Researcher: This site on a Plasmodium RESA N-terminal domain-containing protein mixes greasy helical patches with acidic and basic side chains. How can an antibody Fv satisfy them all?

Target: MFSTKPTPVGEFNKEYFLFLKFIKIHLDDANFKSFYRKNKMMKETNPKFFIRTWYNRIGSKYHTQVMQRDVSFFMNKNYEDDVSDSGESNMLLKYINKFKESYDTLDQGIKDEFVNFIMSLTDKSFVYYK

Starting Fv: VH: EVQLVESGGGLVQPGGSLRLSCAASGFTVSSYQMNWVRQAPGKGLEWVSYISAALGNRYYADSVKGRFTISRDNAKNSLYLQMNSLRAEDTAVYYCARASYRRTRGNYAILLEYWGQGTLVTVSS VL: DIVMTQSPLSLPVTPGEPASISCRSSQSLGFPDDPDDFDWYLQKPGQSPQLLIYLASNRASGVPDRFSGSGSGTDFTLKISRVEAEDVGVYYCMQRLYHYTFGQGTRLEIK

Predicted starting complex, target first:
């Protein structure tokens, strides 16, 4: 019988993959399935990849802002920066930007779920690397 | 409160066309995956089509692909099914169904939780 | 296409006794480490379908605890510990891994 005591990286990854399913359900983009599979493979070979990437891009920069439920940095980031800044290799940001394009048309409960995911992932990454 | 009311069913000749409507209330139609599911008399349930929430991508069962078109009108908060080239085997009660989203331990699921009362389409000469 | 096969197709049950319905999919309904994309629906006489069990084992809101679901991969089971008169109807399994496919239905009747 294996111990199942939670680890910070394990808890982050559980939340991260739930967030990917949330994005997939609401966007249903044809290319997202391939991205999801690639992330599952990466989890097996480099399980710290996701929490490190989230911390470097979001947690280190926006933790205070996000903990106040202020996700304006997502809403104000333009698409051109994602494309020109090696963003072509960062499919997660691409799908988040697509979600943002429809954001204002979504019911408040779905908007709140999105913010809750961002808060949870950001805090987990920040706490882990502080 | 979530409500879905289908309309537009009726008798139509083979080869004809019919447009079904589903009036939604209690939620914004573009925020949820919306579905058509049909049930031929005395038979089981058959999924027909859905339109995804944010991007509005459309998917169809092979039996209706090329003949049926799903759409939505956000201003009228309504879902539609345009049915062309109708056949006898398309005779069924057509249900409008809205997905719900559920977070459970280790999963985030999409479920057909809300259903309308259905509208009958009869394709007969 | 993913085929969903239910058994039995007809299930007469004495009130108060247990009932069991099986559903088999033609292929596994999840990736490794993913929950199965499998649900149960009930259609009572004269009514629209209603969600009963989701993700193989989770009861939908308002569903009594006498209903339970189990199974994974390709083999799934719905159990009713004590059948009541209100449980009469047709039970459908459904996969949602690729589009949606319903089983043929199991008609539960009180004998």
């Amino acid at each position: 019988m294996f111990s199942t005591k939670p680890t910070p990286v394990g808890e982050f990854n559980k939340e991260y993959f739930l967030f990917l399913k949330f994005i997939k359900i609401h966007l249903d983009d044809a290319n997202f399935k391939s991205f999801y599979r690639k992330n599952k493979m990466m989890k097996e070979t480099n399980p710290k990849f996701f929490i490190r990437t989230w911390y470097n891009r979001i947690g280190s920069k926006y933790h205070t802002q996000v903990m106040q439920r202020d996700v304006s940095f997502f809403m104000n980031k333009n698409y051109e920066d994602d494309v020109s800044d090696s963003g072509e290799s960062n499919m997660l940001l691409k799908y988040i930007n697509k979600f943002k394009e429809s954001y204002d048309t979504l019911d408040q409960g779905i908007k709140d779920e999105f913010v809750n995911f961002i808060m949870s992932l950001t805090d987990k990454s920040f706490v882990y690397y502080k | 409160e979530v409500q879905l009311v289908e309309s537009g069913g009726g008798l139509v000749q083979p080869g004809g066309s019919l447009r079904l409507s589903c009036a939604a209330s209690g939620f914004t139609v573009s925020s949820y995956q919306m579905n058509w599911v049909r049930q031929a008399p005395g038979k089981g349930l058959e999924w027909v089509s859905y339109i995804s929430a944010a991007l509005g991508n459309r998917y169809y069962a092979d039996s209706v692909k090329g003949r049926f078109t799903i759409s939505r009108d956000n201003a009228k908060n309504s879902l539609y099914l345009q049915m062309n080239s109708l056949r006898a085997e398309d005779t069924a009660v057509y249900y409008c169904a809205r997905a719900s989203y559920r977070r459970t331990r280790g999963n985030y699921a999409i479920l057909l939780e809300y259903w309308g009362q259905g509208t009958l389409v009869t394709v007969s000469s | 296409d993913i085929v969903m096969t239910q058994s039995p197709l007809s299930l007469p049950v004495t009130p108060g006794e247990p009932a069991s319905i099986s559903c088999r999919s033609s292929q596994s309904l999840g990736f490794p480490d993913d929950p199965d994309d499998f649900d149960w629906y009930l259609q009572k006489p004269g009514q629209s379908p209603q969600l009963l069990i989701y993700l193989a084992s989770n009861r939908a809101s308002g569903v009594p605890d006498r209903f339970s679901g189990s199974g994974s991969g390709t083999d799934f089971t719905l159990k009713i510990s004590r059948v009541e008169a209100e449980d009469v109807g047709v039970y459908y399994c459904m996969q949602r891994l690729y589009h949606y496919t319903f089983g043929q239905g199991t008609r539960l009747e009180i004998k």

Modeller: Structures and binding changes here are computed, not measured. Numbering runs sequentially along each chain, and the starting Fv is the current lead.

Researcher: Is heavy-chain L55E/Y101F harmful or helpful?

Modeller: Neither, by prediction, so the lead stands. E55 still lies against target L27 and adds K98. F101 keeps target I25 and trades H26 for I110, so the tyrosine hydroxyl seems dispensable here.

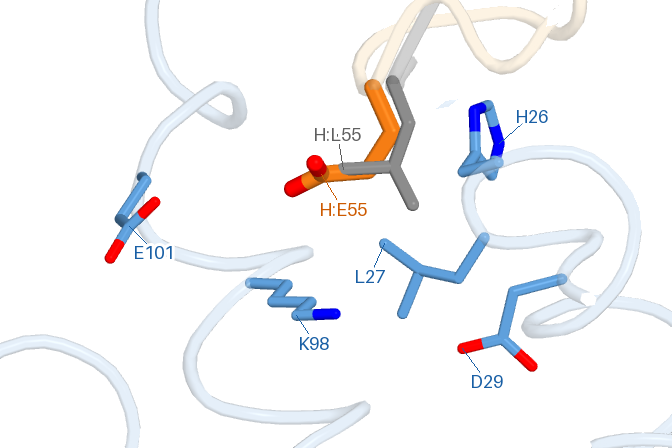
Heavy-chain L55E near target L27 and K98, with old side chains gray, new ones orange and target residues blue. Here and below, any dashes link polar atoms that lie close in one sampled model; only those that persist from model to model count as bonds in the text.

Researcher: Does heavy-chain A54K with light-chain D34E make the binder stickier?

Modeller: No, less sticky in the model, with no reliable placement. In the lead, A54 makes a backbone hydrogen bond with target H26, while D34 pairs with target K21 and K40. Longer side chains might disturb either arrangement.

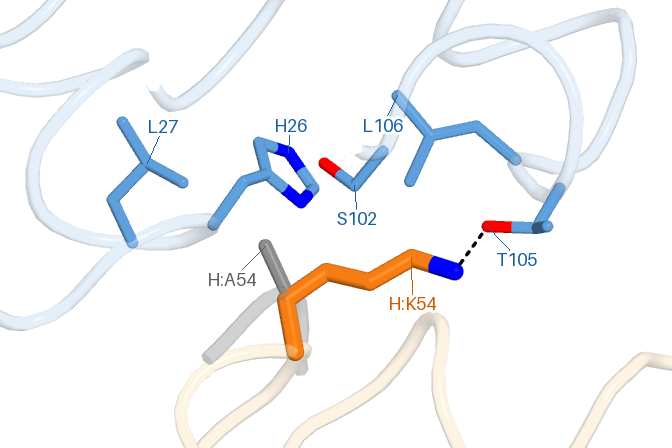
Heavy-chain A54K near target H26 and L27.

Researcher: Classify heavy-chain S30Q/Y32M/N107K: enhancing, neutral or detrimental?

Modeller: Strongly detrimental to predicted affinity, and the pose is uncertain. S30 only grazes the target, but Y32 covers target I110 and N107 hydrogen-bonds to target K21. Lysine facing lysine might repel, though no mutation is isolated.

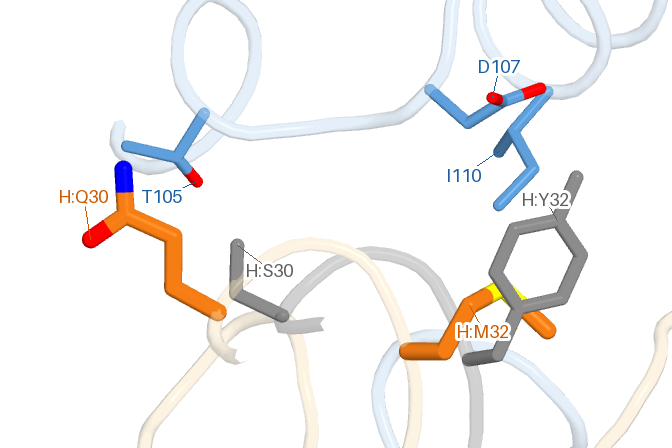
Heavy-chain Y32M and S30Q near target T105, D107 and I110.

Researcher: Could heavy-chain Y59K/Y101K/Y108K weaken the interaction?

Modeller: Yes, it is predicted to weaken greatly, without a trustworthy pose. Y59 holds target D28, Y101 covers I25 and H26, and Y108 sits among target K21, F22, I25 and F117. Charged lysines probably suit this largely greasy patch poorly.

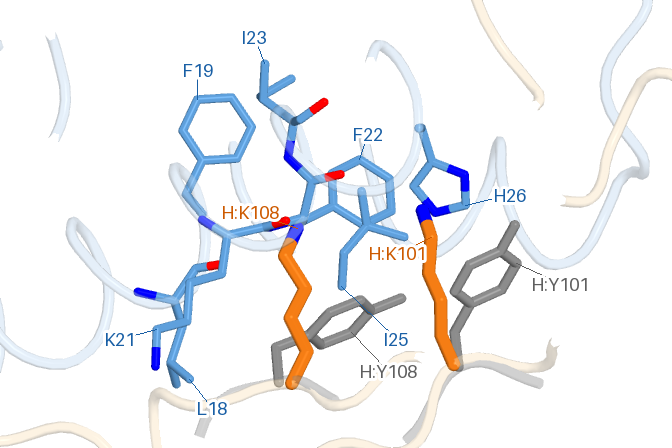
Heavy-chain Y108K and Y101K, overlaid on the lead's pose, near target F22, I25 and H26.

Researcher: Would heavy-chain F27M/S52G strengthen the grip?

Modeller: No, modelled binding stays roughly where it is, and so does the lead. Position 27 skims target D107 either way. Glycine loses most of S52's contact with target D28, apparently at little cost.

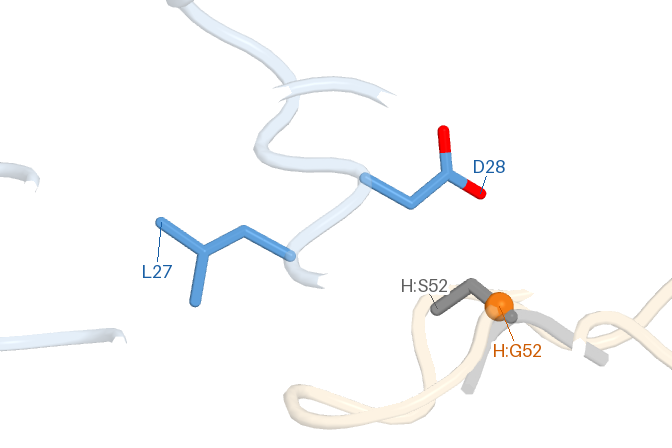
Heavy-chain S52G near target L27 and D28.

Researcher: Is heavy-chain S31K/A54Y/L55W harmful or helpful?

Modeller: Very helpful, the predictions say, and this mutant becomes the current lead. L55 rests on target L27 alone, whereas W55 also spans H26, F99, S102 and L106 and hydrogen-bonds to the K98 backbone. Y54 gives up alanine's contacts with target H26 and L27 to cover T105, L106 and I110 and bond to D107. K31 exchanges serine's backbone-directed hydrogen bonds for a salt bridge to target D107. Large rings burying hydrophobic surface plausibly help, but the three share the credit.

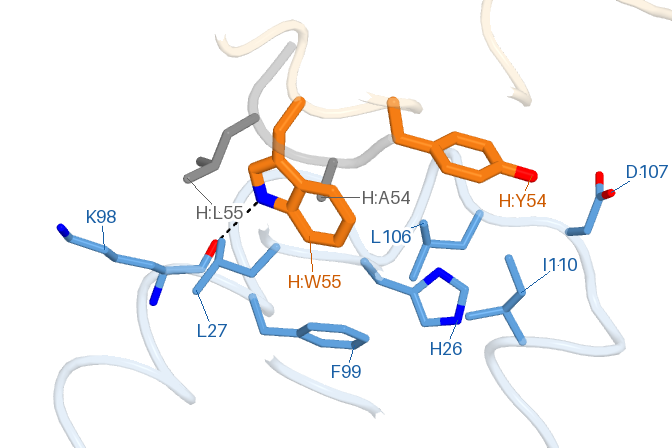
Heavy-chain L55W and A54Y near target L27, F99, L106 and I110.

Researcher: Does heavy-chain R103H with light-chain F31Y make it stickier?

Modeller: No, about equally sticky as computed, so neither is kept. R103 forms a salt bridge with target E113 in the current lead, but the shorter, mostly neutral histidine finds no lasting partner. Light-chain Y31 shifts from target R37 and K40 to Y36 and R37, while neighbouring P32 gains a backbone hydrogen bond to K40. Gains and losses may cancel.

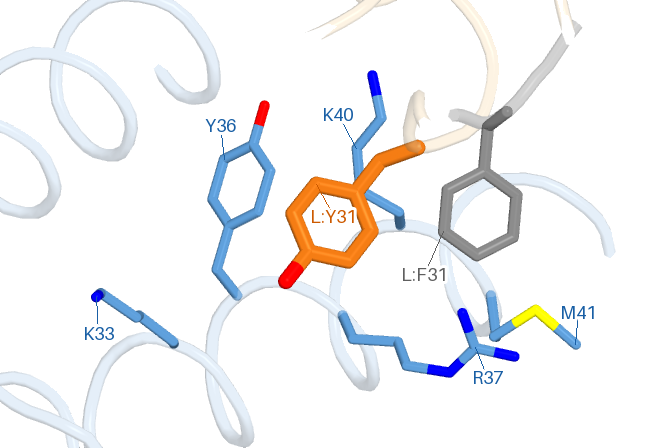
Light-chain F31Y near target Y36, R37 and K40.

Researcher: How would you classify heavy-chain Y101D/Y108R with light-chain L97I?

Modeller: Severely detrimental, by prediction. D101 hardly reaches target I25 and H26, which tyrosine covers. R108 pairs with target E113 but loses L18, and light-chain I97 leaves target K33. The new salt bridge seemingly cannot repay the lost packing.

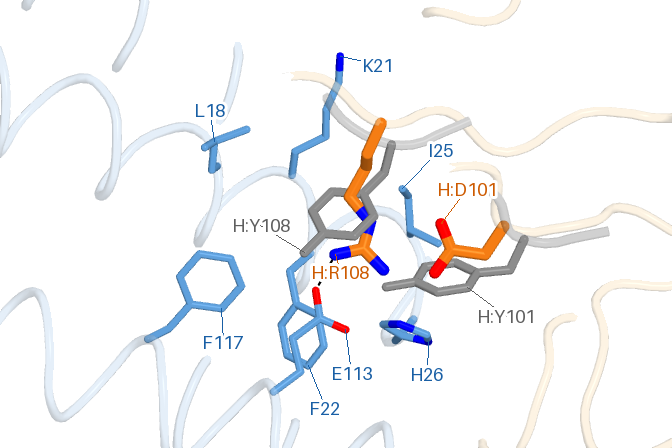
Heavy-chain Y108R and Y101D near target L18, I25, H26 and E113.

Researcher: Could heavy-chain R103K with light-chain F31Y weaken the interaction?

Modeller: Unlikely; the model expects it to strengthen, and this becomes the current lead. K103 keeps the salt bridge to target E113 and also packs against it. Light-chain Y31 again settles on target Y36 and R37. Only position 103 differs from the histidine mutant, so lysine looks preferable to histidine, probably for its charge. Its merit over arginine is not isolated.

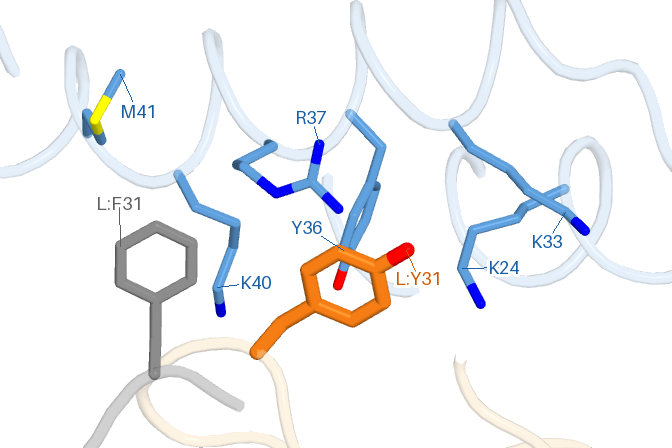
Light-chain F31Y near target K33, Y36, R37 and K40.

Researcher: Would heavy-chain Y54Q with light-chain D33Y strengthen the grip?

Modeller: No, the predicted grip is far weaker, with no dependable placement. Removing light-chain D33 should relieve repulsion from target E44, but glutamine lacks the ring that Y54 lays across target T105, L106 and I110. That loss may dominate, or the added tyrosine may fit badly.

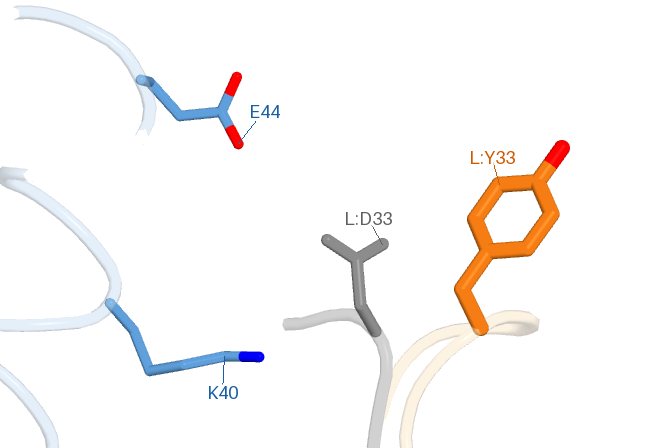
Light-chain D33Y, overlaid on the lead's pose, near target K40 and E44.

Researcher: Is heavy-chain K31H/S52H/Y101M harmful or helpful?

Modeller: Very harmful, the model suggests. H31 loses the salt bridge to target D107. M101 retains target I25 but drops the hydrogen bonds to H26 and E113. H52 gains a bond to the target I25 backbone, yet heavy-chain N57 loses its bonds to the target L27 and D28 backbone, perhaps through crowding.

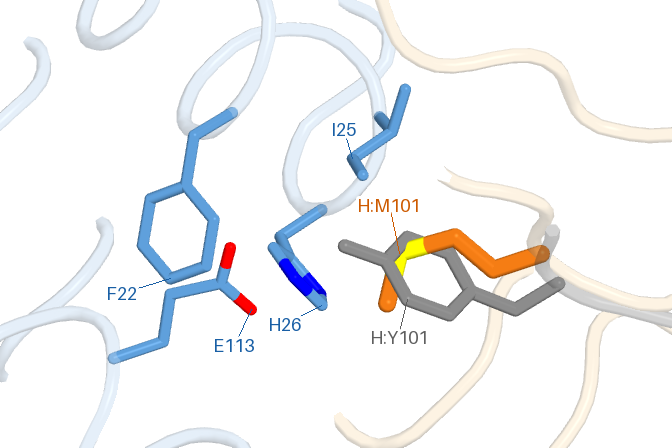
Heavy-chain Y101M near target I25, H26 and E113.

Researcher: Does heavy-chain Y101K/Y108G with light-chain Y31G make it stickier?

Modeller: No, it is predicted to be less sticky. K101 still reaches target I25 and H26 but loses E113. G108 abandons target L18, K21, F22 and E113, and light-chain G31 lets go of target Y36 and R37. Removing the rings probably leaves those surfaces uncovered.

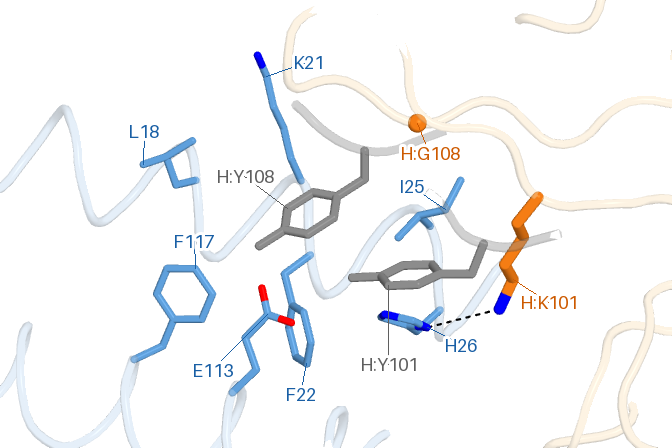
Heavy-chain Y108G and Y101K near target L18, F22, I25 and H26.

Researcher: Is heavy-chain A53V/N57D enhancing, neutral or detrimental?

Modeller: Heavily detrimental as computed, and the pose is unresolved. N57 hydrogen-bonds to the target L27 and D28 backbone. Aspartate lacks its donor group and would bring negative charge near target D28 and D29. Valine might also crowd target H26, which A53 just brushes.

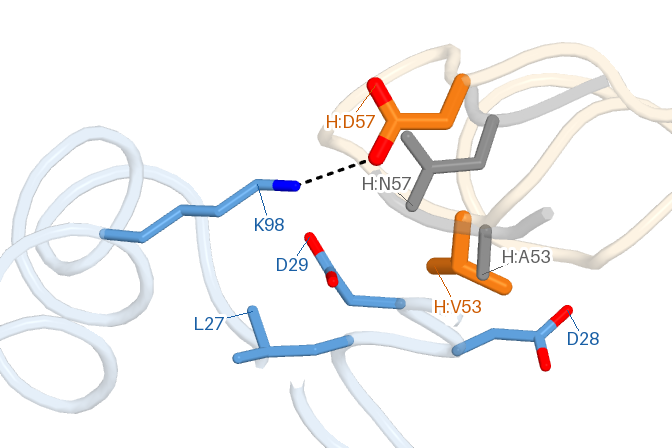
Heavy-chain N57D and A53V near target L27, D28 and D29.

Researcher: Could heavy-chain N107D with light-chain L29I weaken the interaction?

Modeller: Unlikely; predicted binding stays similar, and the lead is unchanged. Heavy-chain position 107 goes from grazing target L18 and K21 to resting against K21, without a salt bridge. Light-chain position 29 has no stable target contact either way.

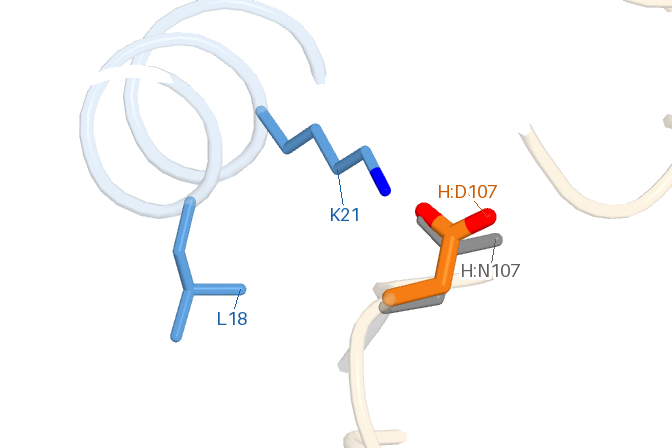
Heavy-chain N107D near target L18 and K21.

Researcher: Which design is best overall?

Modeller: The one carrying heavy-chain S31K/A54Y/L55W/R103K and light-chain F31Y. Its predicted binding is far better than the start's, with moderate confidence in the interface.

Final Fv: VH: EVQLVESGGGLVQPGGSLRLSCAASGFTVSKYQMNWVRQAPGKGLEWVSYISAYWGNRYYADSVKGRFTISRDNAKNSLYLQMNSLRAEDTAVYYCARASYRKTRGNYAILLEYWGQGTLVTVSS VL: DIVMTQSPLSLPVTPGEPASISCRSSQSLGYPDDPDDFDWYLQKPGQSPQLLIYLASNRASGVPDRFSGSGSGTDFTLKISRVEAEDVGVYYCMQRLYHYTFGQGTRLEIK

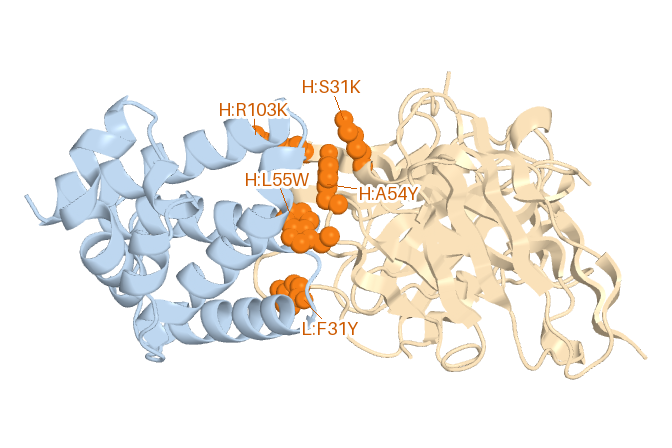
The final complex, with the target pale blue, the binder pale orange and mutated side chains as orange spheres.

Researcher: What does this target want from a binder?

Modeller: The predictions favor large aromatics at heavy-chain 54 and 55, covering target L27, F99, L106 and I110, and rings at heavy-chain 101 and 108, over target L18, F22, I25 and H26. Around these, they favor lysines at heavy-chain 31 and 103, facing target D107 and E113, and heavy-chain N57 bonding to the target backbone. Light-chain D34 pairs with target K21 and K40, and light-chain Y31 rests on target Y36 and R37.

They argue against swapping the central rings for charged or tiny side chains, crowding heavy-chain 52 and 53, or placing an acid at heavy-chain 57. Since every mutant combines mutations, these single-position preferences remain inferences.